Interviewer: The target is a DUF4936 family protein from a Betaproteobacteria bacterium, with this sequence: MNYYVYYKLDPERLGELRPAIEALFKAVEREFGVRGRWMRRRDDPATYMEVYEGIADEAAFEAMLGREGAKLGLPRKVERFVSA

The starting nanobody, numbered sequentially along its chain, is: EVQLVESGGGLVQAGGFLRLSCELRGSTSINYGAAWFRQAPGKEREFVAGMNSVPYYAEFVKGRFTISRDNAKSTVYLQMSSLKPEDTAIYFCARSRIQNVIDKPEDADYWGRGTQVTVSS

Co-folded model of the target and the binder:
Amino acid sequence: MNYYVYYKLDPERLGELRPAIEALFKAVEREFGVRGRWMRRRDDPATYMEVYEGIADEAAFEAMLGREGAKLGLPRKVERFVSA
Amino acid sequence: EVQLVESGGGLVQAGGFLRLSCELRGSTSINYGAAWFRQAPGKEREFVAGMNSVPYYAEFVKGRFTISRDNAKSTVYLQMSSLKPEDTAIYFCARSRIQNVIDKPEDADYWGRGTQVTVSS
């Protein structure tokens, strides 16, 4: 399963959020073997996306994503995609 | 089985206030994505306010409504103030199986039966 997590963020919070996102990526890579990517929308630079592709254990990942994601204090949108 | 029970609707004069409640019954394993939607006669169901880790609102709310949560009671509230006749609708509670933003009807996995809010001029 592939997960795409996006939101708008206040630039003033980048200093606190960047380390928190990096820590989340490390935890995901350790537990699920998937390297997360943090991207910014080219035409709306307030919009960011986390990308997690090739997740095998969906229930465990979704539980971790919800638990650890809540600590960021952002209204994060989650989309799930499979290959077409 | 998961059940959402809304309450607190009623008839109120313009400029008045109401507090809507949505109680989650039947399971403690559901992730905390929660939102309020509303539907006026002849219109589509529209997003009002949501809560995952933080609150978020539709543009038309403009600070008039506040969403809040009491985890001990498994209940989400919508405090409505400065009510206008155009706020007249059936208000629906929605929940997601995953902790997500719910700002479209297709984002919700569970719906309540709705509670009527009527604002007289």

Designer: All the structures and binding outcomes here are computed, not measured.

Interviewer: Does Y56→F + Q99→T reduce the binder's affinity for the target?

Designer: Yes, predicted affinity decreases, so the starting design remains the incumbent. Binder Y56 in CDR2 rests on target P75, and Q99 in CDR3 lies against G66 in a target helix. The mutations remove a hydroxyl from the first and make the second shorter and branched. The variant has no reliable bound structure, and the pair alone can't tell us which mutation is responsible.

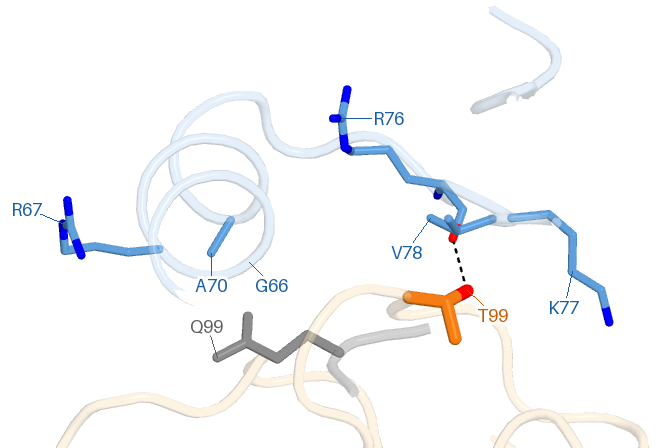
Binder Q99→T near target G66, R67, A70 and R76 to V78, with the old side chain gray, the new one orange and target residues blue. Only one of the repeated predictions is pictured each time, with dashes for its possible hydrogen bonds; the text goes by what most predictions agree on, which may be fewer bonds.

Interviewer: Is it correct to say that R97→H outperforms the incumbent?

Designer: No, predicted binding is on par, and R97 stays. This CDR3 arginine has no steady contact here, whereas histidine hydrogen-bonds to target E62. Binder Q99 and N100 also gain contacts with target V78 and R76, respectively. However, binder S53 loses its hydrogen bond to the target L74 backbone, and binder V54 leaves target G73 and L74. The gains and losses may cancel.

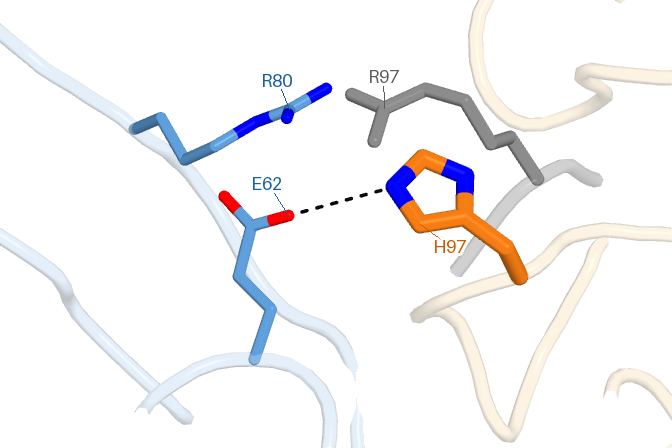
Binder R97→H with target E62 and R80.

Interviewer: How should Q99→M be ranked against the incumbent?

Designer: Above it in predicted binding, so it becomes the new incumbent. Methionine lies against target G66 just as glutamine does. Glycine leaves a helix surface uncovered, and a flexible, nonpolar side chain may cover it more favorably than an amide that prefers water.

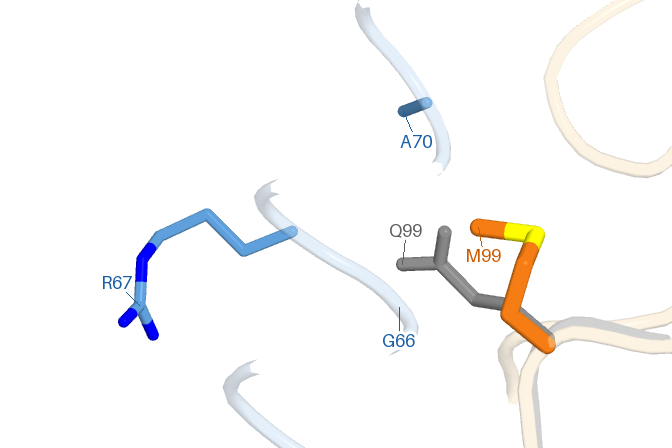
Binder Q99→M with target G66, R67 and A70.

Interviewer: V54→H: keep or toss?

Designer: Toss; predicted binding worsens greatly. Binder V54 in CDR2 nestles against the target loop at G73, L74 and P75. Histidine is larger and more polar, so it probably fits that surface poorly, though there is no dependable model of its contacts.

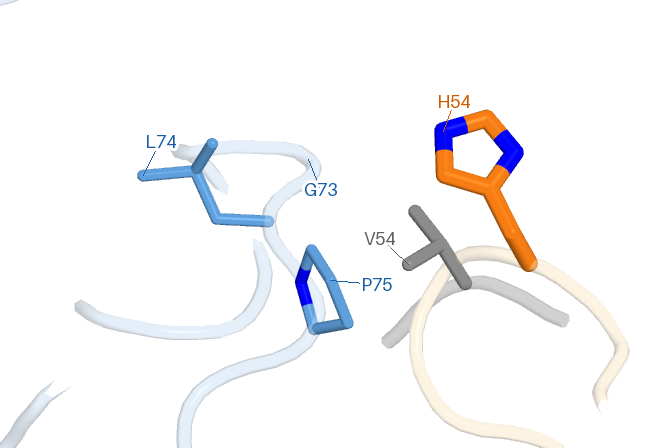
Binder V54→H with target G73, L74 and P75.

Interviewer: Does I98→L reduce affinity?

Designer: Yes, computed affinity drops sharply. Binder I98 in CDR3 touches both E62 in a target helix and V78 in a target strand, while the variant cannot be placed with confidence. Leucine is just as large and similarly nonpolar but branches farther from the backbone, which suggests that shape matters here.

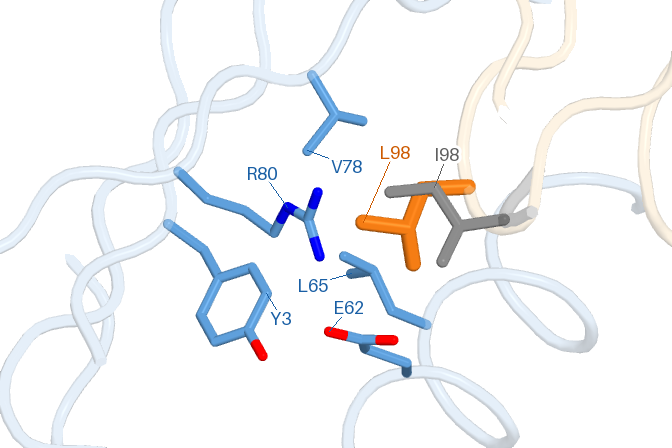
Binder I98→L with target Y3, E62, L65, V78 and R80.

Interviewer: Would you say V54→Y + R97→M outperforms the incumbent?

Designer: No, it is predicted to underperform badly, and its position on the target is uncertain. Tyrosine puts a large ring where valine meets target G73, L74 and P75. In the current incumbent, binder R97 forms a salt bridge with target E62, though it also sits near the like-charged target R80. Methionine would remove both the attraction and the repulsion. Crowding at position 54 would fit the histidine result, but either mutation could contribute.

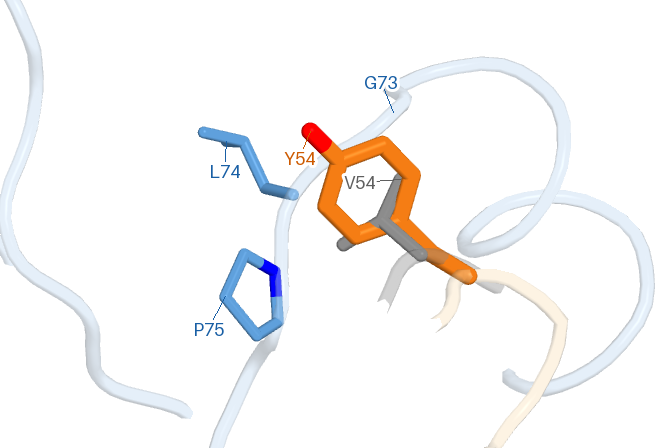
Binder V54→Y with target G73, L74 and P75.

Interviewer: Where does V101→I rank?

Designer: Far below the incumbent in predicted binding. Binder V101 in CDR3 sits against target P75, R76 and K77. Isoleucine adds just one carbon, yet no convincing bound arrangement emerges. I infer a close fit with little tolerance for extra bulk.

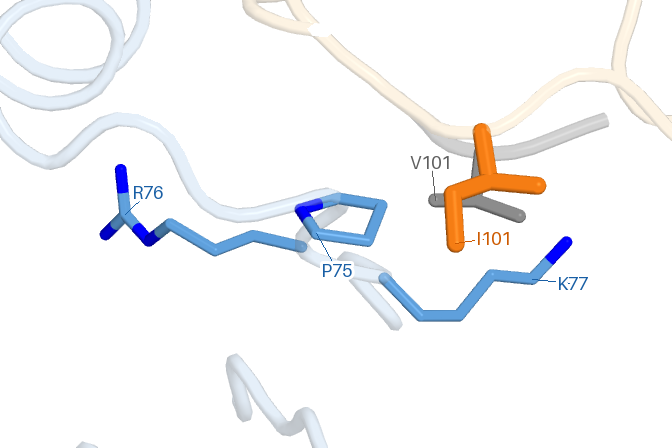
Binder V101→I with target P75, R76 and K77.

Interviewer: A34→V: keep or toss, binding-wise?

Designer: Keep; predicted binding improves greatly, and V34 joins M99 in the incumbent. Neither alanine nor valine at this CDR1 position steadily touches the target, but other contacts appear. Binder N31 hydrogen-bonds to the backbone of target A63 and rests against G66, while binder N52 hydrogen-bonds to the backbone of target L74. Valine may fill space within the nanobody and so help position its loops.

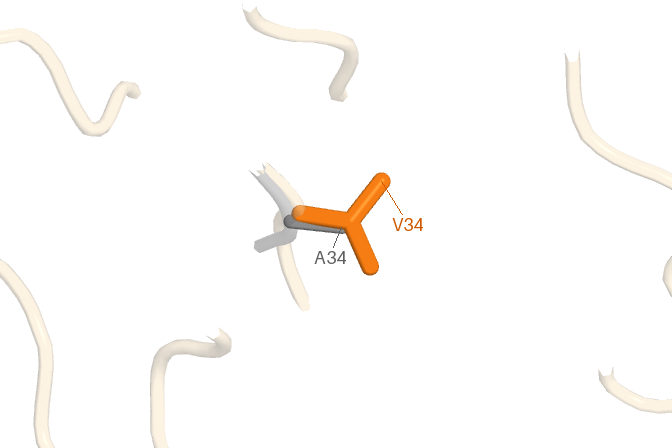
Binder A34→V, with no target residue close enough to be drawn.

Interviewer: Does S53→G lower affinity?

Designer: Yes, modelled affinity decreases. Binder S53 in CDR2 touches target A70, and glycine gives up that contact. Binder N52 also moves its hydrogen bond from the target backbone at L74 to R76 and comes against P75. The lost contact, or the extra flexibility glycine gives a loop, may account for the decline.

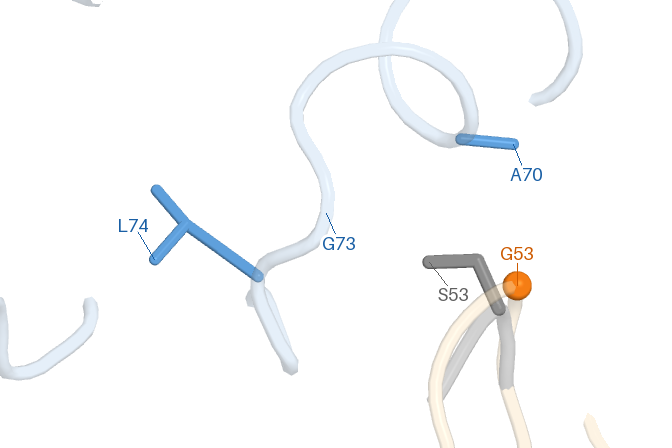
Binder S53→G with target A70, G73 and L74.

Interviewer: Is it correct that S53→Y outperforms the incumbent?

Designer: Incorrect; it is predicted to underperform by a wide margin. Tyrosine still touches target A70, reaches G69 and hydrogen-bonds to the G66 backbone. But binder N31 and N52 lose their hydrogen bonds to target A63 and L74. The ring may make its own contacts at the cost of displacing its neighbors, so serine stays.

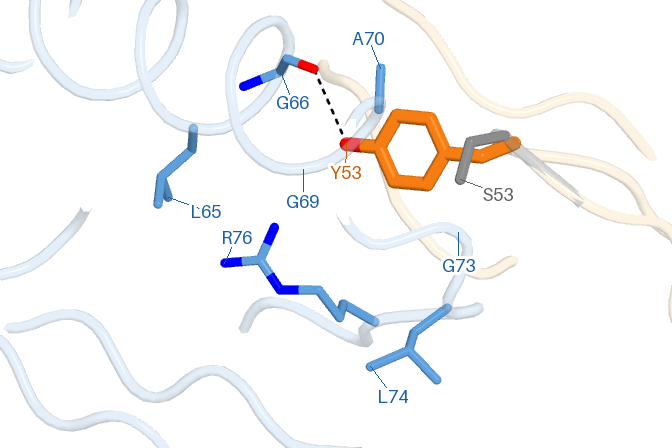
Binder S53→Y with target residues including G66, G69, A70 and L74.

Interviewer: How should N31→D + N100→Q be ranked?

Designer: Far below the incumbent in computed binding. Binder D31 touches target G66 and R67 but lacks the hydrogen bond to the A63 backbone, plausibly because aspartate cannot donate to a carbonyl. Binder Q100 keeps asparagine's packing and hydrogen bond with target V78. Binder S53 and V101 gain hydrogen bonds to the target backbone, but V54 loses its hold on target L74 and P75. The losses may dominate, though I can't assign them to one mutation.

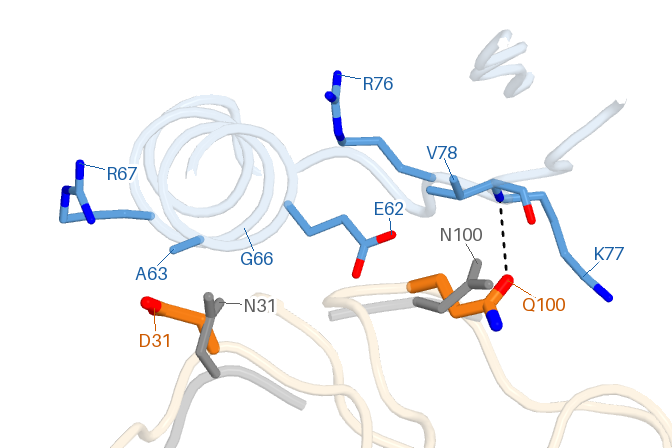
Binder N31→D + N100→Q with target E62, A63, G66, R67 and R76 to V78.

Interviewer: N52→A + N100→T: keep or toss?

Designer: Keep; predicted binding improves, and both enter the incumbent. Alanine gives up the hydrogen bond to target L74. Threonine preserves the contact with target V78 and the hydrogen bond to its backbone, and binder V101 regains a backbone-to-backbone hydrogen bond with target R76 that the starting design has. Threonine favors extended conformations and might help align CDR3 with the target strand, but neither mutation is tested alone.

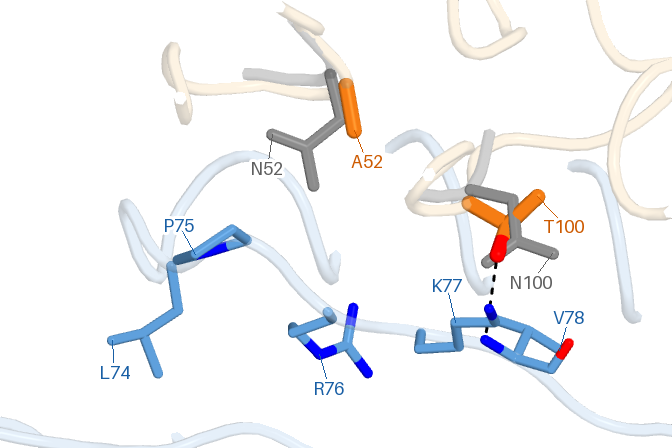
Binder N52→A + N100→T with target L74 to V78.

Interviewer: Does D103→W reduce affinity?

Designer: Yes, predicted affinity falls steeply, and the variant has no trustworthy placement on the target. Binder D103 in CDR3 forms a salt bridge with target K77. Tryptophan removes the negative charge and adds a bulky ring, either of which could be costly beside that lysine.

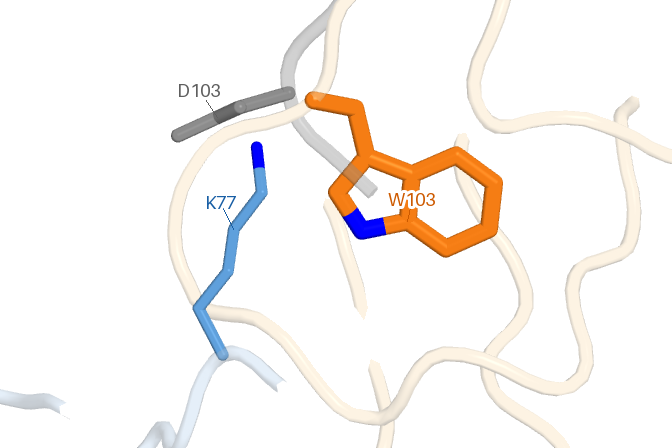
Binder D103→W with target K77, the variant laid onto the incumbent's pose.

Interviewer: Is it fair to say Y56→F alone outperforms the incumbent?

Designer: No, modelled binding is on par, so Y56 stays. Phenylalanine only grazes target P75, and binder N31 loses its contact with target G66. The hydroxyl seems dispensable. That casts suspicion on Q99→T in the first variant, although the surrounding design now differs.

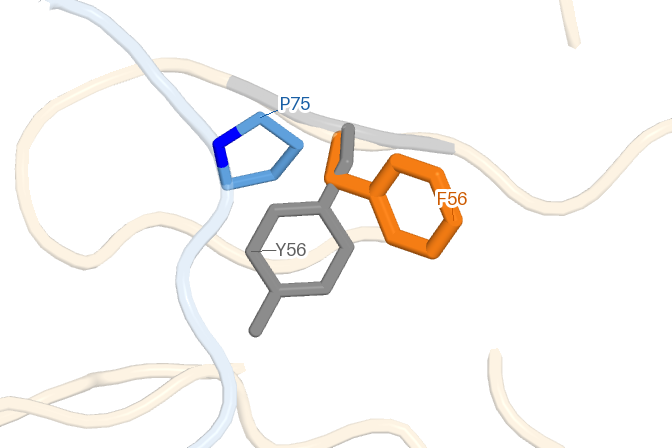
Binder Y56→F with target P75.

Interviewer: How does N31→Y rank?

Designer: Level with the incumbent in predicted binding, so N31 stays. Tyrosine gives up the hydrogen bond to target A63 and lies across G66 and R67, while binder Y56 slips off target P75. The ring's broader packing may compensate, suggesting that this hydrogen bond is replaceable.

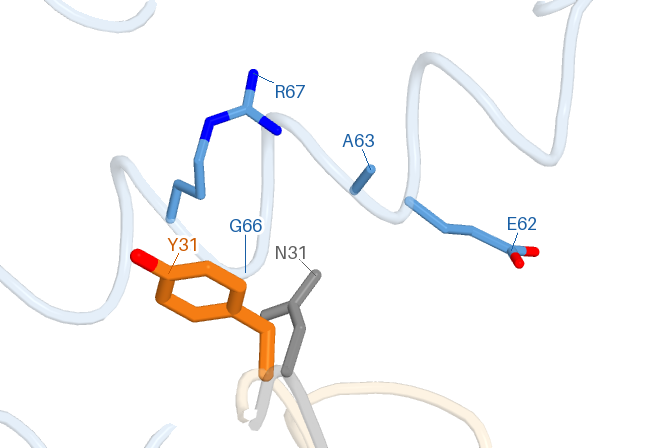
Binder N31→Y with target E62, A63, G66 and R67.

Interviewer: V101→Y: keep or toss?

Designer: Toss; predicted binding is much worse. Tyrosine retains contact with target P75 and K77 and the backbone hydrogen bond with R76, but no longer packs against R76. Binder N31 also loses target G66, and binder V54 loses target G73 and L74. As with isoleucine, extra bulk seems to disturb the fit.

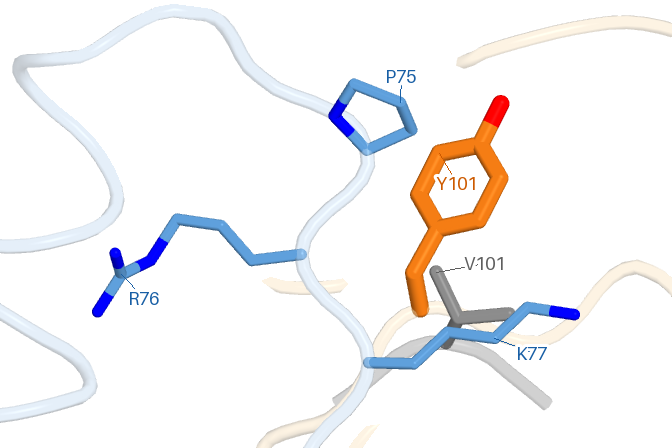
Binder V101→Y with target P75, R76 and K77.

Interviewer: Which design is best overall?

Designer: The one carrying A34→V + N52→A + Q99→M + N100→T. It is predicted to bind far better than the start, with a confidently modelled interface. Its sequence is: EVQLVESGGGLVQAGGFLRLSCELRGSTSINYGVAWFRQAPGKEREFVAGMASVPYYAEFVKGRFTISRDNAKSTVYLQMSSLKPEDTAIYFCARSRIMTVIDKPEDADYWGRGTQVTVSS

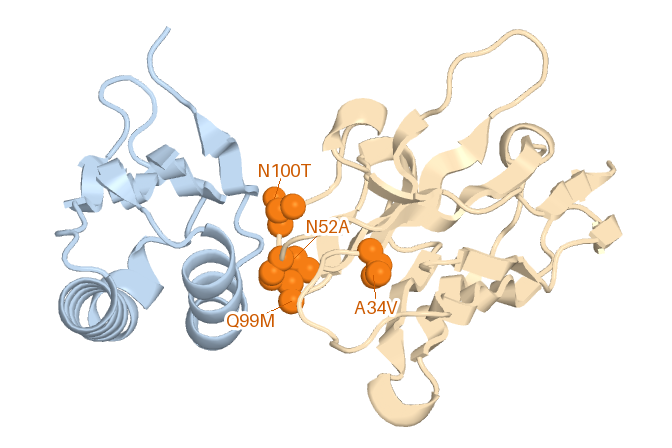
The whole final complex, with the target pale blue, the binder pale orange and side chains that differ from the start as orange spheres.

Interviewer: What does this target want from a binder?

Designer: The predictions favor a close fit along the target's loop and strand from G73 to V78, and against the neighboring helix. On the binder, that means compact valines at 54 and 101, isoleucine at 98, flexible, nonpolar methionine at 99 over target G66, and a small serine at 53 beside target A70. Binder S53, T100 and V101 hydrogen-bond to the target backbone, while acidic D103 and D107 pair with target K77, although D107 is never varied.

They also favor valine at binder position 34, apparently as indirect support, and A52 with T100 as a pair. Position 31 accepts asparagine or tyrosine, and 56 accepts tyrosine or phenylalanine. They argue against bulkier residues at 53, 54 and 101, glycine at 53, leucine at 98, and trading the charge at 103 for tryptophan.